# Side-chain edits to a minibinder against a Methylobacterium DUF6883 protein

The surface covered by the binder runs along an exposed strand edge near the target's N-terminus, over an adjacent helix, and onto a sheet bearing aromatic and charged side chains. The target is a DUF6883 domain-containing protein from Methylobacterium, and the binder is a 90-residue miniprotein.

Target sequence: MTAAHPYPSAFTIPESKIAGYLLNLNSVDGAAKAGLLMRFGFSPDRPLELMDALGRHPSPSSWVAAFETPYGIKHYFEGPLSSPGGRTLRIRSVWQVDGDAKGGTARFVTLRPLPRPAEERR

Starting binder: NPPPPPDKEEDLEILRMLERWLRENPNQEEQQPQQPQPQQYRVEYEKTPDGLTAIFRAENPPGYMTPTRARAEELVERYSRILEEMERQQ

Predicted structure:
């Protein structure tokens, strides 16, 4: 738990996670997130835009923590998510390296919008 | 399909882990990631039965990550404020 964790070598995002969850207004746990993301210009008709923004969100400088779960190691990143309208939305992205995943590949789990820090408000 | 964790429970879990780390690592300084630089990716797409999957392969990733003490203290303060505000909301 407190030991150093291997940093993921790759991050994967399935299109079904976009259409079925993040940009699905009928998703029980995702509807509020979908509304917010669409206000920033994302669209279920163009899922590759959100997939690209999410795939570029992790970085060593935005890494927050990792810890073991029964299913593998979760990695948490916090920082700005670029959007089609040019605005950024600050998020936490959650990724998981499954227990037997080769090469340390992390799959996208979820995201959560975060409050903007005071120094970014201006 | 595992359900996503509730936001409050996830924040609490992260906070508890950072506090535990700080207790277990007094006065320890650990290597930080190098100065911030754009993360470069090689992007691939794979067709699967359930649709397209994007694969972002990190170029020159670090081998290992751990919090620094300064970063952990910053995050503890920030998450404590977020959780206190959530407790006071109507």
């Amino acid at each position: 738990m407190t030991a150093a964790h291997p940093y993921p070598s790759a991050f994967t995002i399935p299109e079904s996670k976009i259409a079925g969850y993040l940009l699905n207004l009928n998703s029980v746990d995702g509807a509020a997130k979908a509304g917010l993301l669409m206000r920033f210009g994302f669209s279920p008709d163009r899922p590759l835009e959100l997939m690209d923004a999410l795939g570029r969100h992790p970085s060593p400088s935005s890494w927050v923590a990792a810890f073991e779960t029964p299913y593998g190691i979760k990695h948490y990143f916090e920082g700005p998510l670029s959007s089609p309208g040019g605005r950024t939305l600050r998020i936490r992205s959650v990724w998981q390296v499954d227990g037997d995943a080769k090469g340390g590949t992390a799959r996208f789990v979820t995201l959560r919008p975060l409050p903007r820090p005071a120094e970014e408000r201006r | 399909n595992p359900p996503p964790p509730p936001d409050k429970e996830e924040d609490l879990e992260i906070l508890r882990m950072l506090e535990r780390w700080l207790r277990e690592n007094p006065n320890q300084e650990e290597q930080q990631p190098q100065q911030p630089q754009p993360q470069q990716y090689r992007v691939e797409y794979e067709k699967t039965p359930d649709g397209l999957t994007a694969i972002f392969r990190a170029e020159n990733p670090p081998g290992y990550m751990t919090p620094t003490r300064a970063r952990a203290e910053e995050l503890v303060e920030r998450y404590s404020r977020i959780l206190e505000e959530m407790e006071r909301q109507q």

All structures and binding changes described here are computed, not measured. Each variant edits the incumbent, the best binder so far, and is compared with it.

## 1. Q39D/F56V/M86W

Binder Phe56, in strand 2, lies against target Ile13, Asp52, Gly55 and Arg56. The binder's loop residue Gln39 touches target Ser59 and Pro60, and its Met86, in helix 2, grazes target Arg112. The variant's predicted binding underperforms the incumbent's. Val56 keeps the backbone hydrogen bond to target Phe11 but otherwise reaches only Gly55, while Asp39 and Trp86 find no lasting partner. Lost packing probably matters, although no edit is isolated.

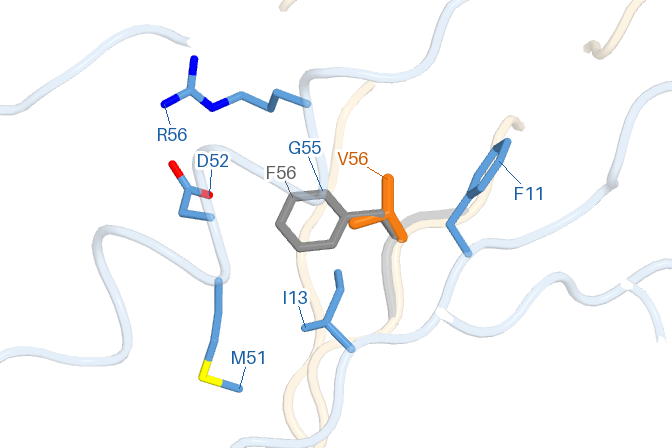
F56V near target Ile13, Asp52, Gly55 and Arg56, with the old side chain gray, the new one orange and target residues blue. Here and below, any dashes link polar atoms that lie close in one sampled model; the description keeps to bonds found in a majority of the models.

## 2. L52K

Binder Leu52, in the loop before strand 2, hydrogen-bonds to target Glu15 through its backbone. Binding is expected to increase, and L52K is carried forward. Lys52 keeps those bonds, while binder Pro5 and Phe56 gain contact with target Val109 and Met51, respectively. A positive charge may suit the acidic neighbor, but no salt bridge appears, so the cause is uncertain.

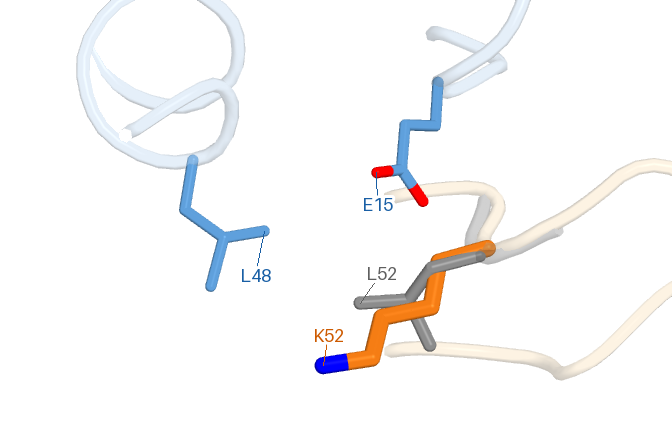
L52K beside target Glu15 and Leu48.

## 3. T53Y

Binder Thr53, in strand 2, rests on target Pro14. In predicted binding, T53Y is neither a gain nor a loss, and the incumbent stands. Tyrosine touches the same proline, suggesting that the ring fits but finds nothing more to grip.

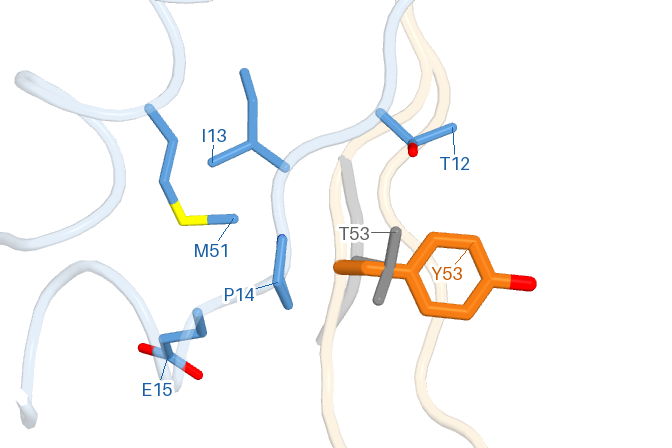
T53Y with target Thr12, Ile13, Pro14 and Glu15.

## 4. I14L/K47R/G63A

Binder Ile14, in helix 1, contacts target Tyr76 and Arg92. The binder's Lys47, in strand 1, has no stable partner, and its loop residue Gly63 pairs with the backbone of target Tyr7. The variant is predicted to outperform the incumbent, and all three edits are kept. Leu14 sits against target Phe67 and Tyr76, Arg47 forms a salt bridge with target Glu15, and Ala63 preserves the backbone bond. Either leucine's fit against the rings or arginine's longer reach could contribute.

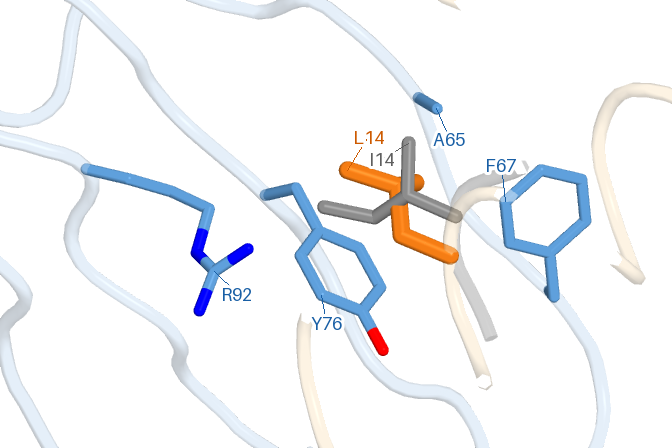
I14L among target Ala65, Phe67, Tyr76 and Arg92.

## 5. P67L

Binder Pro67, in the loop after strand 3, leans on target Trp63. Binding is expected to stay level, so the edit is not retained. Leucine, which has the backbone NH that proline lacks, hydrogen-bonds to target Ala3 and also reaches target Phe67. However, binder Glu10 loses its polar bonds to target Lys74 and Tyr76, perhaps offsetting these additions.

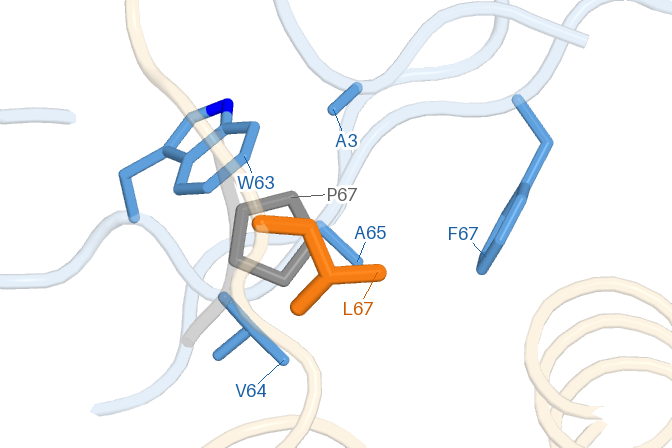
P67L near target Ala3, Trp63 and Phe67.

## 6. K52L

Binder Lys52 pairs with the backbone of target Glu15. Restoring leucine leaves predicted binding about unchanged, and lysine stays. The backbone pairing persists, so any earlier advantage of lysine apparently depends on the surrounding sequence.

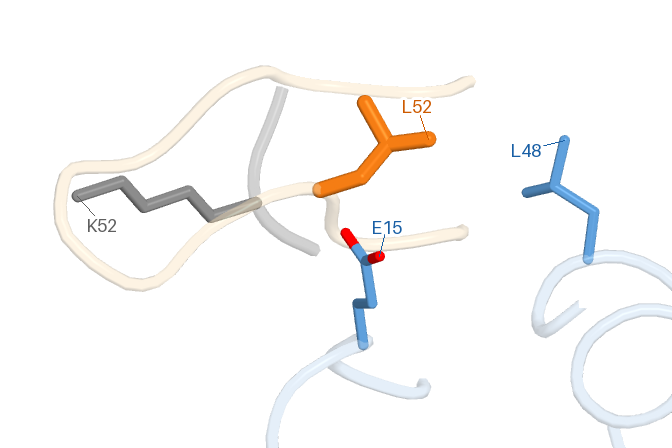
K52L beside target Glu15 and Leu48.

## 7. E9A/W21F/Y64T

In binder helix 1, Glu9 has no regular partner and Trp21 brushes target Thr2. Binder Tyr64, in strand 3, covers target Ala4, His5 and Pro6. The variant's predicted binding parallels that of the incumbent, which is retained. Ala9 remains free, Phe21 meets target Ala3, and Thr64 touches only target His5. The tyrosine ring seems dispensable, unless another edit compensates.

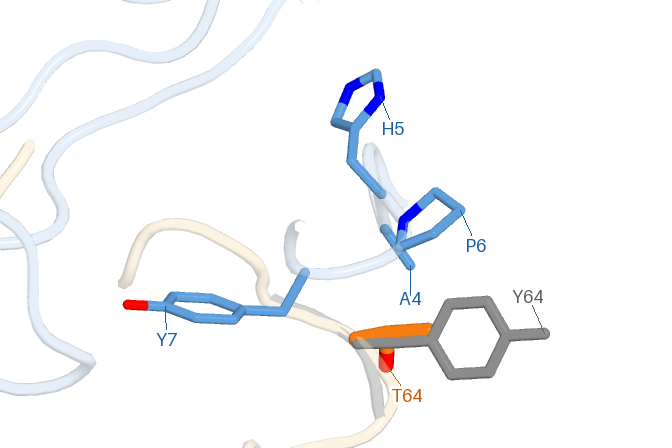
Y64T alongside target Ala4, His5, Pro6 and Tyr7.

## 8. M17N/Y64T/P67L

Binder Met17, in helix 1, contacts target Phe67; the binder's Tyr64 covers target Ala4 to Pro6, and its Pro67 meets target Trp63. Binding is expected to increase, and this variant becomes the incumbent. Asn17 and Leu67 both lie against target Phe67, while Thr64 retains target His5. Closer enclosure of the phenylalanine may help. Neither Y64T nor P67L accompanied a gain earlier, which points to M17N or the combination without distinguishing between them.

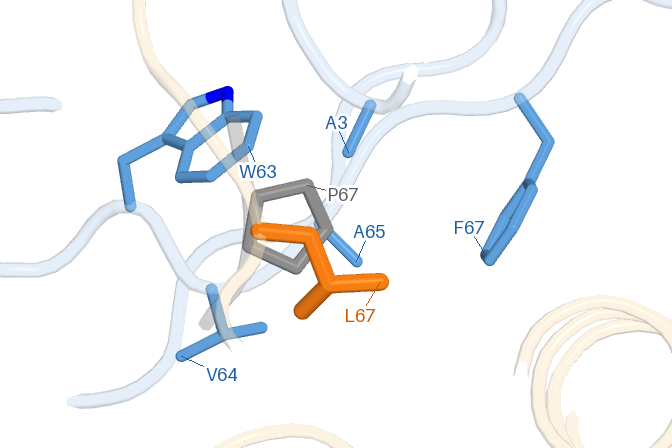
P67L with target Trp63, Ala65 and Phe67.

## 9. E24A/R47Y/L67F

Binder Glu24, in helix 1, makes no sustained contact. The binder's Arg47 now only skims target Glu15 and Leu48, and its Leu67 touches target Phe67. In predicted binding, the variant is a large step backward. No reliable bound arrangement emerges, so there are no contacts to explain the loss. Crowding by the larger ring at position 67 is one conjecture.

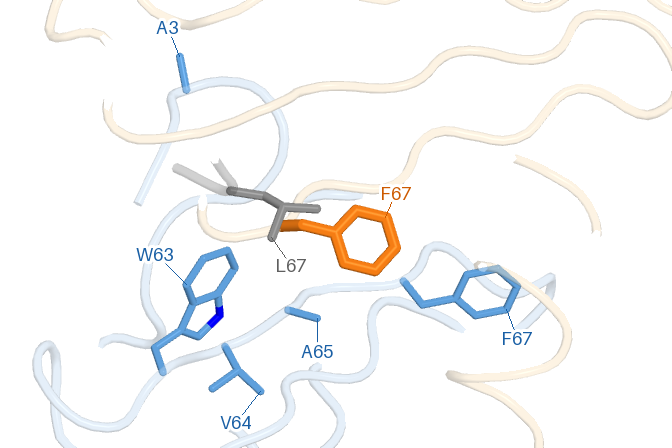
L67F near target Trp63, Ala65 and Phe67.

## 10. N25F/F56K/P62L

Binder Phe56 rests on target Ile13 and the helix from Met51 to Arg56. In the binder's loops, Asn25 grazes target Met1, and Pro62 contacts target Tyr7 and Pro60. Predicted binding falls far below the incumbent's. Phe25 reaches target Thr2 and Ala3, but Leu62 disengages, and Lys56 loses both its packing and its backbone bond. A flexible, charged side chain probably substitutes poorly for the ring, though losing the proline may also count.

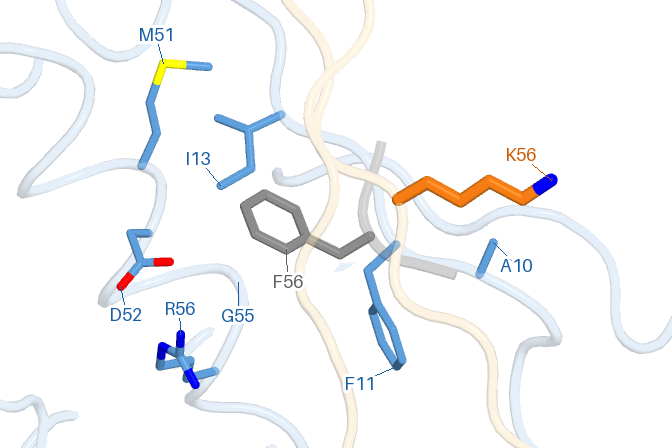
F56K with target Phe11, Ile13, Met51, Gly55 and Arg56.

## 11. A54R

Binder Ala54, in strand 2, pairs with the backbone of target Ile13 and touches target Met51. Binding is expected to decrease. Arginine keeps both interactions, but contacts disappear elsewhere, including the hydrogen bond from binder Glu10 to target Tyr76. Its bulk may unsettle the binder's seating.

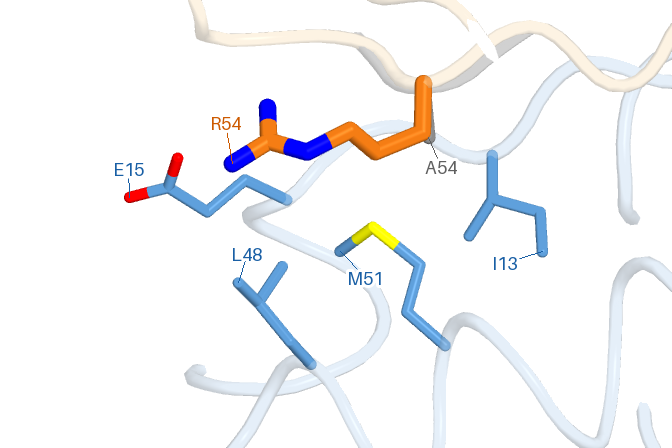
A54R among target Ile13, Glu15, Leu48 and Met51.

## 12. E10D/K52R/A58N

Binder Glu10, in helix 1, forms a salt bridge with target Lys74, hydrogen-bonds to Tyr76, and lies against these and Arg92 and Val94. The binder's Lys52 and Ala58 pair with the backbones of target Glu15 and Ser9. The variant is a predicted step backward. Asp10 bridges target Lys74 and Arg92 but loses the packing and the tyrosine bond. Arg52 holds its pairing, whereas Asn58 does not. Either the shorter acid or the disrupted end of strand 2 could be responsible.

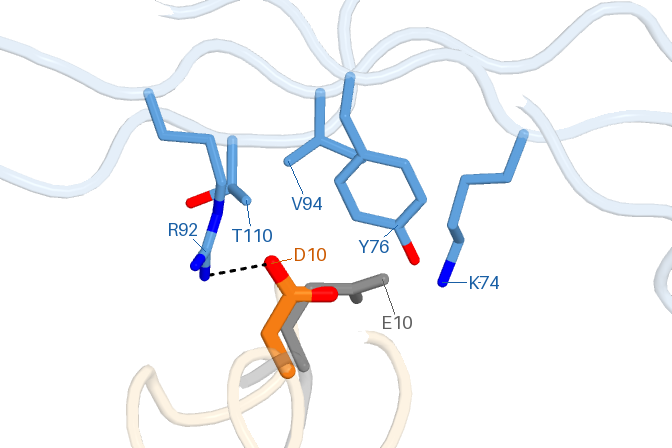
E10D facing target Lys74, Tyr76, Arg92 and Val94.

## 13. R47K/K52E/M86L

Binder Arg47 lightly touches target Glu15 and Leu48, binder Lys52 pairs with that glutamate's backbone, and binder Met86 grazes target Arg112. The variant is predicted to underperform the incumbent by a wide margin. Its placement on the target is too uncertain to interpret. Repulsion between binder Glu52 and target Glu15 is plausible, since leucine and lysine are both accommodated there, but the edit is not tested alone.

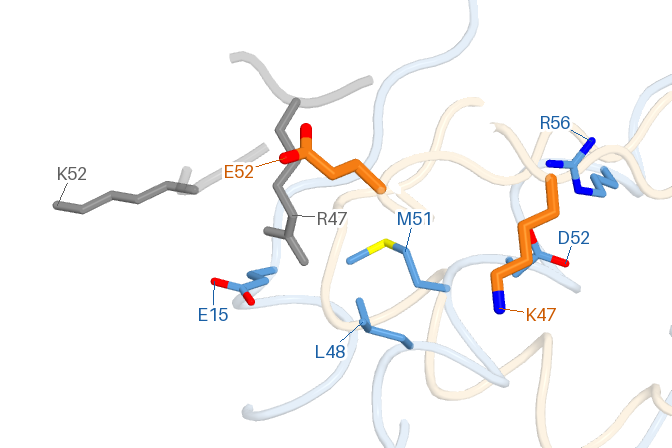
K52E and R47K, laid onto the earlier design's pose, near target Glu15, Leu48 and Asp52.

## 14. Q37N/A54L/P62M

Binder Gln37 is a loop residue with no settled contact. Binder Ala54 touches target Met51, and binder Pro62 meets target Tyr7 and Pro60. Binding is expected to decrease sharply. Asn37 brushes target Pro60 and Leu54 adds target Leu48, but Met62 loses the proline's contacts. Extra bulk at position 54 and the loss of a rigid loop residue are both credible causes.

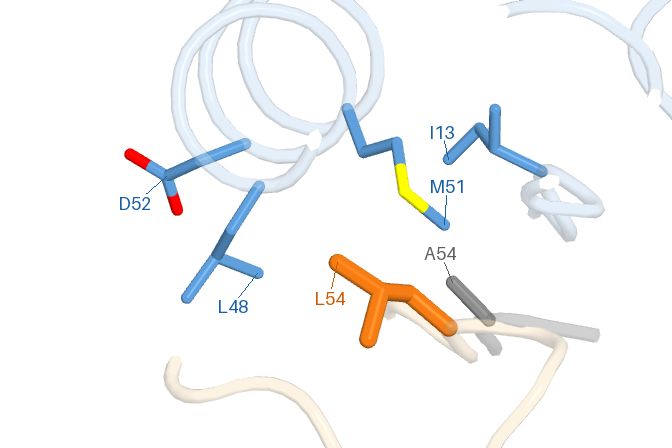
A54L with target Ile13, Leu48, Met51 and Asp52.

## 15. E10K

Binder Glu10 sits among target Lys74, Tyr76, Arg92 and Val94. In predicted binding, E10K is a major setback. Lysine touches target Thr110, but the salt bridge to target Lys74 gives way to neighboring positive charges. As the only edit, it strongly suggests that this basic patch needs an acidic partner.

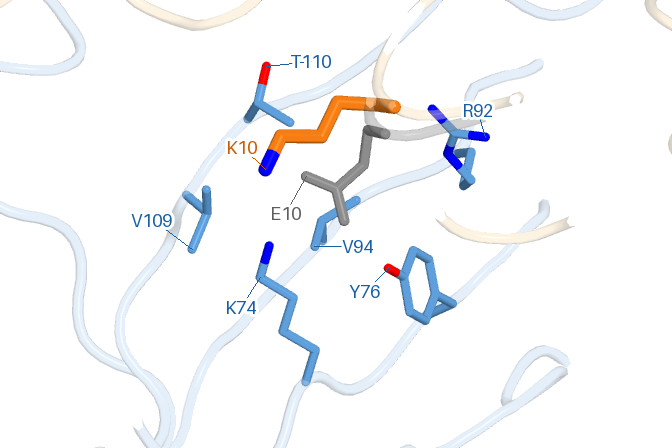
E10K facing target Lys74, Tyr76, Arg92 and Thr110.

## 16. Y45D/F56V/L67V

Binder Tyr45, in strand 1, skims target Leu48 and Arg56. Binder Phe56 spans target Ile13 and the adjacent helix, and binder Leu67 meets target Phe67. Predicted binding is much weaker than the incumbent's. The binder shifts: Asp45 lies near the like-charged target Asp52, Val56 retains only target Gly55 and its backbone bond, and Val67 contacts target Ala65 instead. Repulsion and reduced packing probably act together.

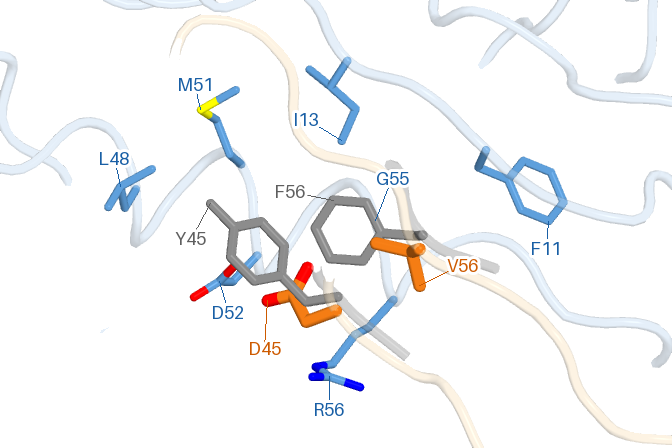
F56V and Y45D near target Ile13, Leu48, Asp52, Gly55 and Arg56.

## 17. L14M/Q37Y/R71Y

Binder Leu14 contacts target Phe67 and Tyr76, binder Gln37 has no fixed partner, and binder Arg71, in helix 2, just reaches target Trp63 and Val64. Binding is expected to drop steeply. No dependable complex is obtained, leaving the cause unresolved.

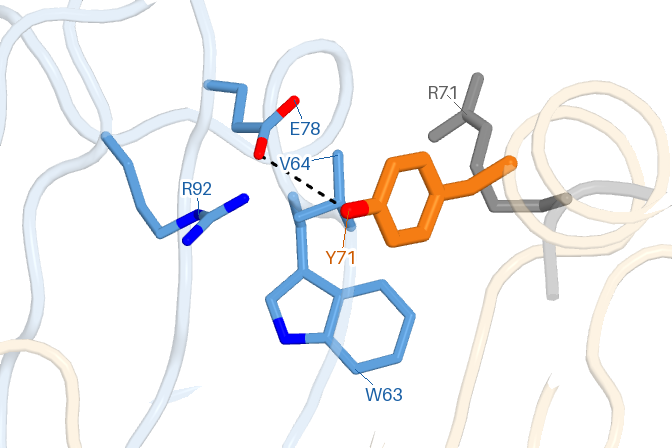
R71Y near target Trp63, Val64, Glu78 and Arg92.

## The resulting design and what the predictions favor

The best design is variant 8, which carries I14L/M17N/K47R/L52K/G63A/Y64T/P67L. It is predicted to bind far better than the starting binder, with a confidently modelled interface.

Final binder: NPPPPPDKEEDLELLRNLERWLRENPNQEEQQPQQPQPQQYRVEYERTPDGKTAIFRAENPPATMTLTRARAEELVERYSRILEEMERQQ

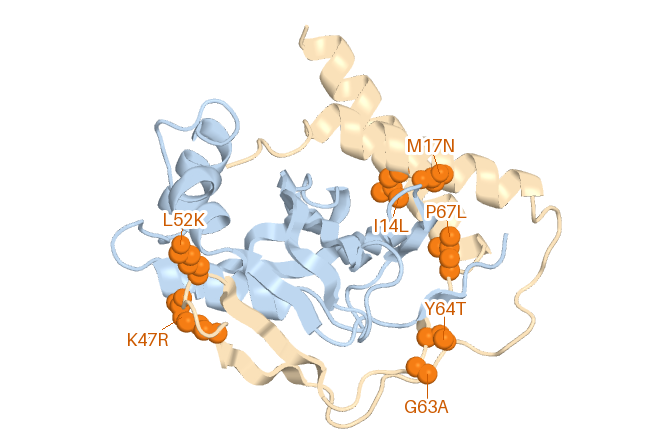
The final complex, with the target pale blue, the binder pale orange and side chains that differ from the start as orange spheres.

The predictions favor a binder that pairs with the target's backbone from His5 to Glu15, using positions 52, 54, 56, 58, 63 and 65. Along this edge, they prefer a small side chain at 54, and probably alanine at 58, phenylalanine at 56 against the target helix, and proline at 62 beside target Tyr7 and Pro60. Positions 53 and 64 accept either threonine or tyrosine.

On the target's sheet, the clearest preference is an acid at binder position 10, probably glutamate, facing Lys74 and Tyr76. Binder Asp7, Asp11 and Glu13 supply further salt bridges, though none is tested by an edit. Binder Leu14, Asn17, Leu18 and Leu67 surround target Phe67, a grouping supported only by combined edits.

The predictions argue most directly against a positive charge at binder position 10 and arginine at 54. More tentatively, they disfavor other bulky residues at 54, removing the ring at 56 or the proline at 62, and placing acids at 45 or 52, near the target's Asp52 and Glu15.